User: A glycine, with no side chain to cover the backbone, sits amid the helical binding site of my target, a DUF86 domain-containing protein from a marine sediment metagenome. The binder is a nanobody.

Target sequence: MAEQKALQKLLEQLEEHLLTIDQMSFTLEELLSSIDIQHLIERRLQLSIEICIDIASHVAAEKKLPGRERAADVFLLLGKHKIIDEKLAEKLARAVGFRNILIHEYAKINHHLVYHYYEQDLDDLRKFAQQIGNKFL

Starting nanobody: QVQLQESGGGLVQPGGSLRLSCIASGRTSDIYIMGWFRQVPGKERTFVSGILWEDDSPYYVNSVKGRFTISRDRAKNTVYLQMNSLKPEDTAVYYCAAFDFRESKEYWGQGTQVTVSS

Predicted structure:
Amino acid sequence: MAEQKALQKLLEQLEEHLLTIDQMSFTLEELLSSIDIQHLIERRLQLSIEICIDIASHVAAEKKLPGRERAADVFLLLGKHKIIDEKLAEKLARAVGFRNILIHEYAKINHHLVYHYYEQDLDDLRKFAQQIGNKFL
Amino acid sequence: QVQLQESGGGLVQPGGSLRLSCIASGRTSDIYIMGWFRQVPGKERTFVSGILWEDDSPYYVNSVKGRFTISRDRAKNTVYLQMNSLKPEDTAVYYCAAFDFRESKEYWGQGTQVTVSS
């Protein structure tokens, strides 16, 4: 009851953030030329990935799975235990790498990498939400 | 743990070329992105080029696009930066860097000097 409600709330928050990204429309040139677009998309991507980490941690804790110390390892753990597809787990573990680049203070991020993620890799977050929702709700 | 060893720096005239190499060893399967940063004295390190470990997709800062090419030799775990049409503005210490996705760690080489002068 309380655990299922908490998971549902996290999934709703993820969907809300992904919808805000979907409502953005910009080209690569617009991203490269607008610091406001850069800051907004980078923050929204970071927050979306962090919500996925929170969902994965919640599920791993509920299932009492060991080895939950690192964010990327939590996704790999869910894949290993067949809670999500293993290939999806690998893509989400690498999304943690992308998120770490976004928050790294002195490693100036390349906005072409941000645009690639915005265009092509967001679907992994949706697939994660779908597989978790289907399994537990 | 990833260890990085770069080579290939030197002195070159404007319009010349250099090829930087970086050999990665250790737990290289956990690398998310690997590439090159550069630092001019008194300034912070800035991104130059990177290659995604998953699919070898290349990324470049705009000032080097079309002049620099990053590539990877998977058999040797080596990343190359081919630097063509070098300009005095490219003069810097170039650092090889790798960022992992598992432990959220970054690894750096010791740097190699590239000097472009007439």

How are replacements judged?

Model: Each design is compared with the reference, the best design so far, which is initially your starting nanobody. Every structure and every effect on binding comes from prediction, not measurement. That glycine is the target's Gly97, with residues numbered sequentially along each chain rather than by an antibody scheme.

User: The binder's Arg102, in CDR3, packs against the target's Asp73 and forms a salt bridge with it. What does R102E do?

Model: The design is predicted to bind much more weakly, and no reliable pose emerges. Glutamate would put a negative charge beside Asp73, probably turning attraction into repulsion.

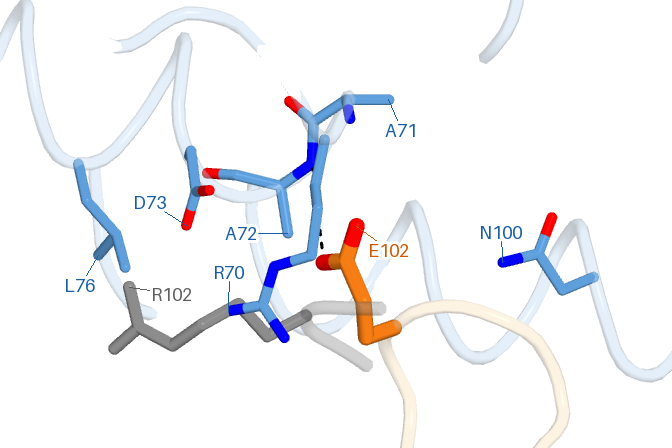
R102E near the target's Arg70, Asp73 and Leu76, with the old side chain gray, the new one orange and target residues blue. In every panel, a dashed line is a polar contact in that particular model; the text counts only contacts that most of the models share.

User: Next door, the binder's Phe101 rests on the target's Ala93 and Arg94. What about F101E?

Model: Predicted binding is far weaker, with no dependable placement of the nanobody. Although Arg94 is positive, the ring likely uses its carbon stem and the alanine's methyl as a nonpolar surface, which suits a carboxylate poorly.

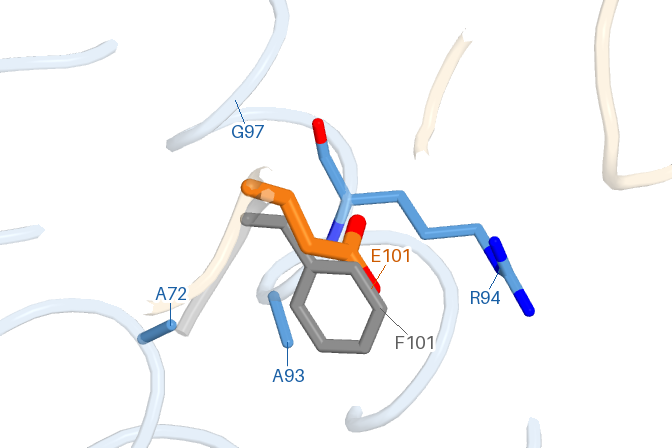
F101E with the target's Ala72, Ala93, Arg94 and Gly97.

User: In CDR2, the binder's Tyr59 lies against the target's His112, Leu113 and His116. How does Y59T fare?

Model: It is expected to bind much more weakly, and its pose is uncertain. Threonine is probably too short to cover those three side chains.

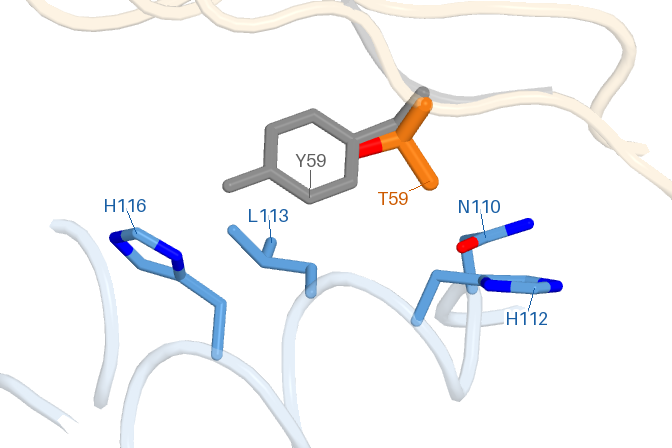
Y59T, laid onto the earlier design's pose, with the target's His112, Leu113 and His116.

User: The binder's Ser104, in CDR3, hydrogen-bonds to the target's Asn100. What happens with S104L?

Model: This design is predicted to bind more tightly and becomes the reference. Leucine gives up the hydrogen bond but packs against both Val96 and Asn100 of the target, and covering that valine plausibly outweighs the loss. In the binder's framework, the backbone hydrogen bond from Tyr60 also moves from the target's Asn110 to His112.

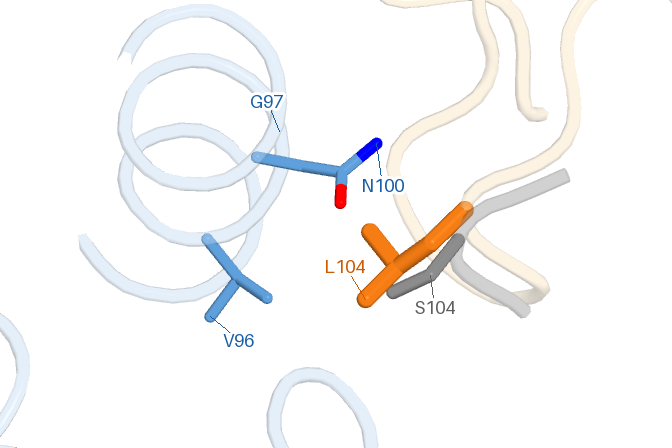
S104L with the target's Val96, Gly97 and Asn100.

User: With Leu104 in place, consider Y32Q. The binder's Tyr32, in CDR1, touches the target's Arg94, Gly97, Phe98 and Ile101.

Model: The prediction is for much weaker binding, without a trustworthy pose. A flat ring can lie close over a glycine while meeting its hydrophobic neighbours, which flexible, polar glutamine presumably cannot match.

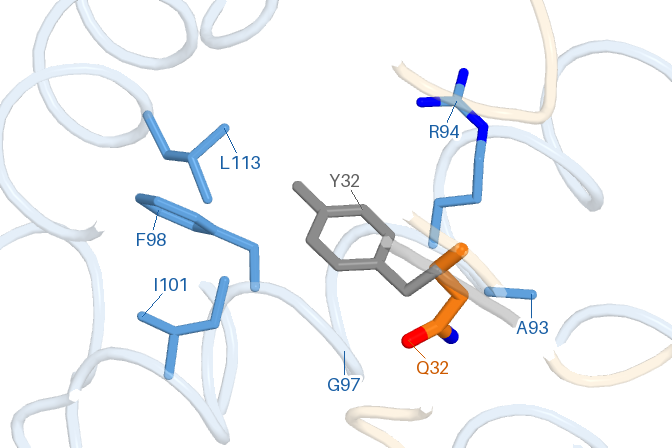
Y32Q with the target's Arg94, Gly97, Phe98 and Ile101.

User: In the reference, the binder's Tyr59 hydrogen-bonds to the target's His116 as well as packing on it, His112 and Leu113. And Y59G?

Model: It too is predicted to bind far more weakly, and the complex cannot be placed reliably. Glycine removes the whole side chain, likely leaving the patch bare and the loop more flexible.

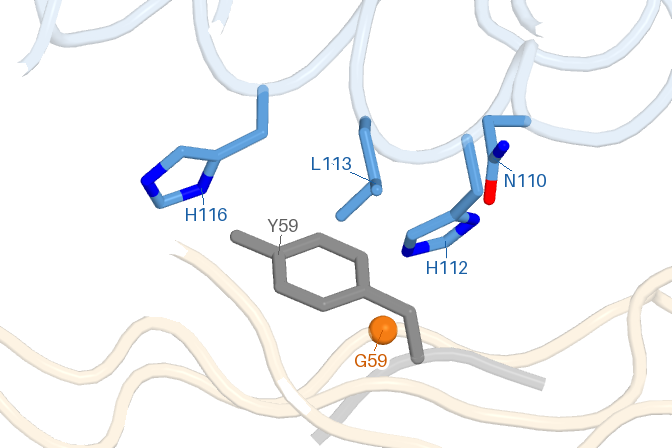
Y59G with the target's His112, Leu113 and His116.

User: What if F101K replaces the binder's ring that sits on the target's Ala93 and Arg94?

Model: Much weaker binding is predicted, again with no settled pose. Lysine may be repelled by Arg94, but since glutamate also fares badly, losing the nonpolar ring is the likelier common cause.

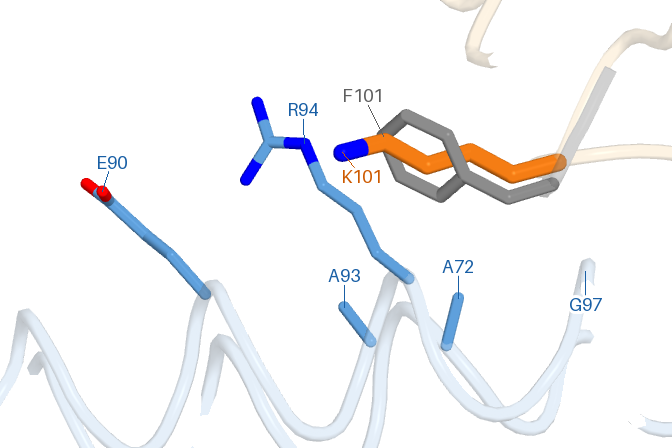
F101K, laid onto the earlier design's pose, with the target's Glu90, Ala93 and Arg94.

User: The binder's Arg102 still pairs with the target's Asp73. How does R102V compare?

Model: The design is expected to bind far more weakly, and no convincing pose appears. Valine brings no opposing charge, so losing arginine's reach and salt bridge seems costly even without repulsion.

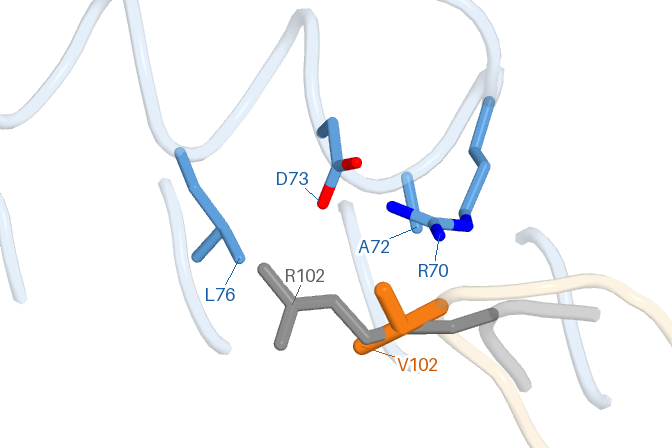
R102V with the target's Arg70, Asp73 and Leu76.

User: The binder's Glu106, in CDR3, packs against and hydrogen-bonds to Tyr106 in a target loop. What follows from E106M?

Model: It is predicted to bind more weakly, so Glu106 stays. Methionine keeps the packing but not the hydrogen bond. The binder's Phe99 gains contact with the target's Gly97 and Asn100, while the binder's Glu103 loses a salt bridge to the target's Arg70. The two lost polar links may outweigh the added packing.

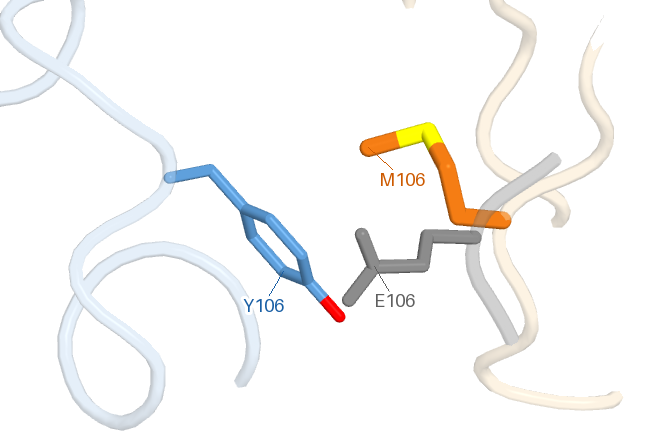
E106M with the target's Tyr106.

User: What about Y59F? The binder's tyrosine there has its packing on the target's His112, Leu113 and His116, plus the hydrogen bond to His116.

Model: This one is predicted to bind more tightly, and it is the new reference, carrying Phe59 and Leu104. Phenylalanine keeps all three packing partners without the hydrogen bond, so the hydroxyl appears dispensable. The contacts alone do not explain the gain, though partly burying a hydroxyl may cost more than its bond returns.

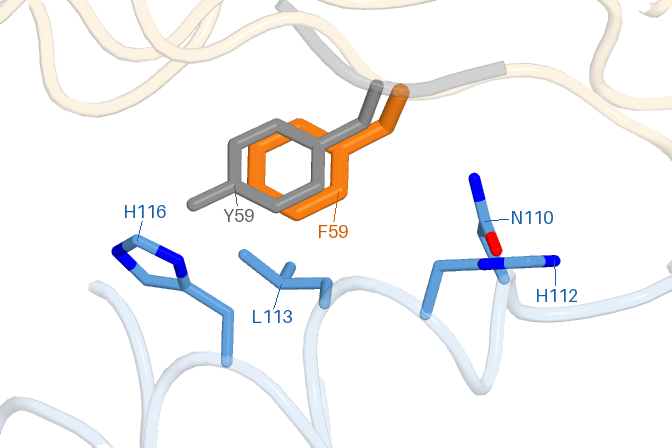
Y59F with the target's His112, Leu113 and His116.

User: On that reference, the binder's Phe101 still meets the target's Ala93 and Arg94. What does F101W do?

Model: The model predicts weaker binding, though by less than for either charged replacement. Tryptophan keeps both partners and also reaches the target's Ala72 and Leu76, so the contacts do not account for the decline. Perhaps the larger ring fits awkwardly.

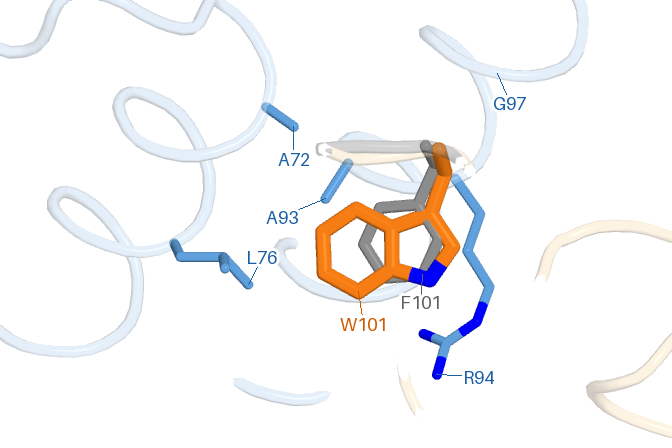
F101W with the target's Ala72, Leu76, Ala93 and Arg94.

User: And R102K, where the binder's arginine makes its salt bridge to the target's Asp73?

Model: Despite keeping the charge, it is predicted to bind much more weakly and has no reliable pose. Taken with glutamate and valine, this suggests a need for arginine itself, whose longer side chain can offer a carboxylate two hydrogen bonds at once.

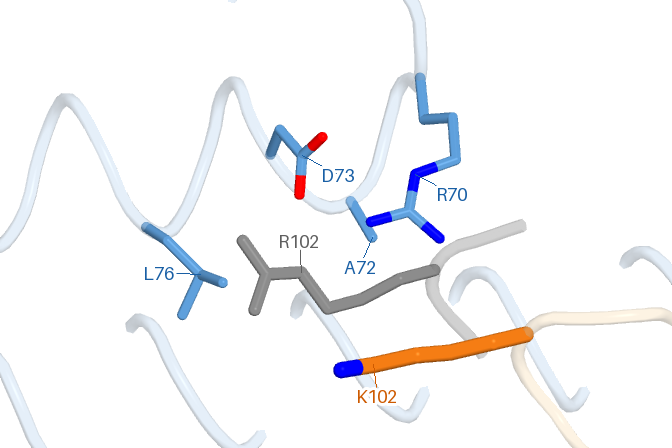
R102K with the target's Arg70, Asp73 and Leu76.

User: How does Y32I fare in place of the binder's tyrosine over the target's Arg94, Gly97, Phe98 and Ile101?

Model: Binding is expected to be far weaker, with the pose left unresolved. Neither polar glutamine nor hydrophobic isoleucine stands in for tyrosine, which points to its broad, flat shape, though a role for the hydroxyl remains possible.

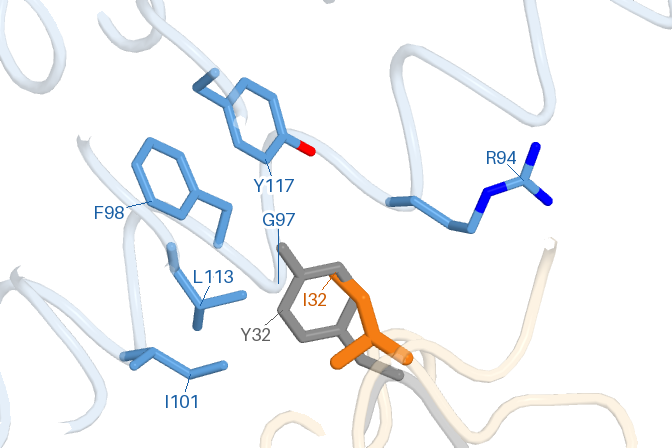
Y32I with the target's Arg94, Gly97, Phe98 and Ile101.

User: The binder's Leu52, in CDR2, touches the target's Leu113. What is the effect of L52Y?

Model: The design is predicted to bind much more weakly, with no credible arrangement of the complex. Tyrosine may be too bulky for this leucine-to-leucine contact, although a single replacement cannot separate size from polarity.

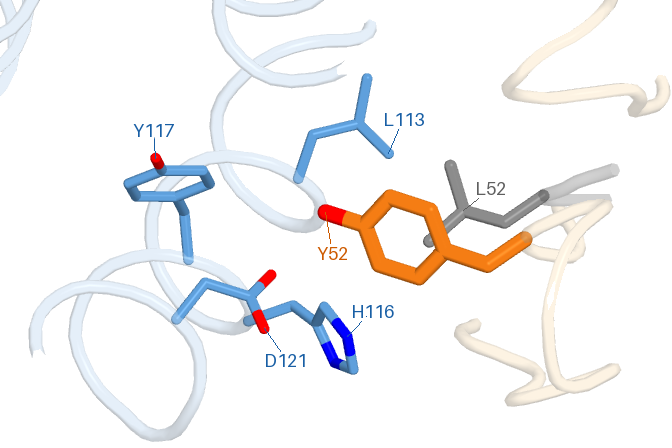
L52Y with the target's Leu113, His116 and Tyr117.

User: The binder's Phe59 covers the target's His112, Leu113 and His116. What about F59L?

Model: It is predicted to bind about as tightly, and the reference keeps Phe59. Leucine retains Leu113 and His116 but not His112. Elsewhere, the binder's Phe37 gains contact with the target's Lys108, while the binder's Leu52 and Phe99 lose touch with the target's Leu113 and Tyr106, respectively. Set beside threonine and glycine, this suggests the position needs hydrophobic bulk, aromatic or not.

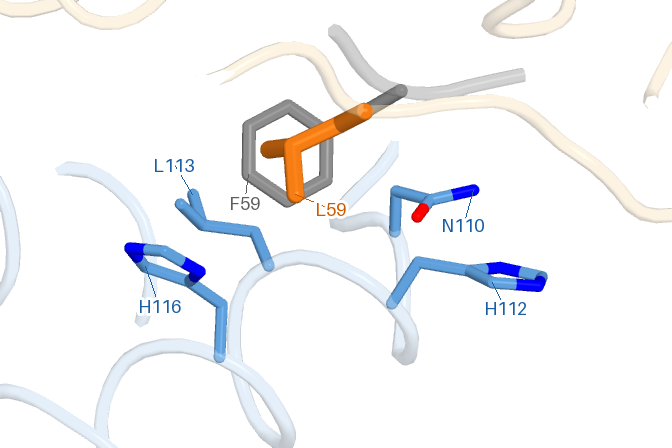
F59L with the target's His112, Leu113 and His116.

User: Which design comes out best overall?

Model: The one combining S104L and Y59F, which has a confidently modelled interface and is predicted to bind much more tightly than the starting nanobody.

Its sequence: QVQLQESGGGLVQPGGSLRLSCIASGRTSDIYIMGWFRQVPGKERTFVSGILWEDDSPFYVNSVKGRFTISRDRAKNTVYLQMNSLKPEDTAVYYCAAFDFRELKEYWGQGTQVTVSS

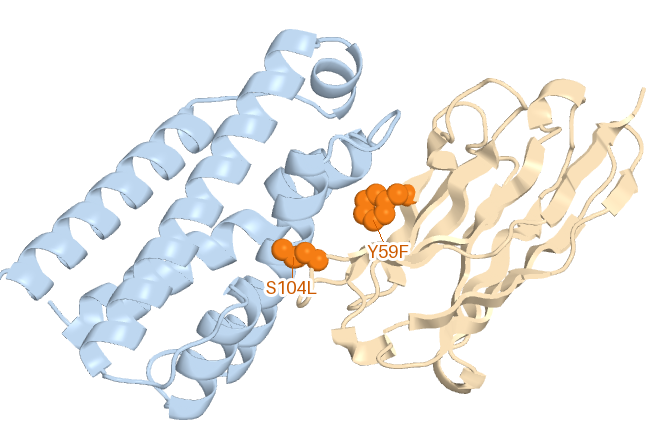
The whole final complex, with the target pale blue, the binder pale orange and the side chains that differ from the start as orange spheres.

User: So what does this target want from a binder?

Model: The predictions favor shape-matched hydrophobic packing alongside specific polar links. On the binder, they favor Tyr32 over the target's Gly97 and its neighbours, Phe101 on Ala93 and Arg94, and Arg102 paired with Asp73. Leucine is preferred to serine at binder position 104, against the target's Val96 and Asn100. The target's patch around Leu113 and His116 suits phenylalanine or leucine at binder position 59, together with Leu52.

The binder's Glu106 is favored for its hydrogen bond to the target's Tyr106. Salt bridges from the binder's Glu54 and Glu103 to the target's Lys91 and Arg70 also appear, though neither is tested directly.

The predictions disfavor charge or a larger ring at binder position 101, small residues at 59, tyrosine at 52, methionine at 106, glutamine or isoleucine at 32, and every tested substitute for Arg102, even lysine.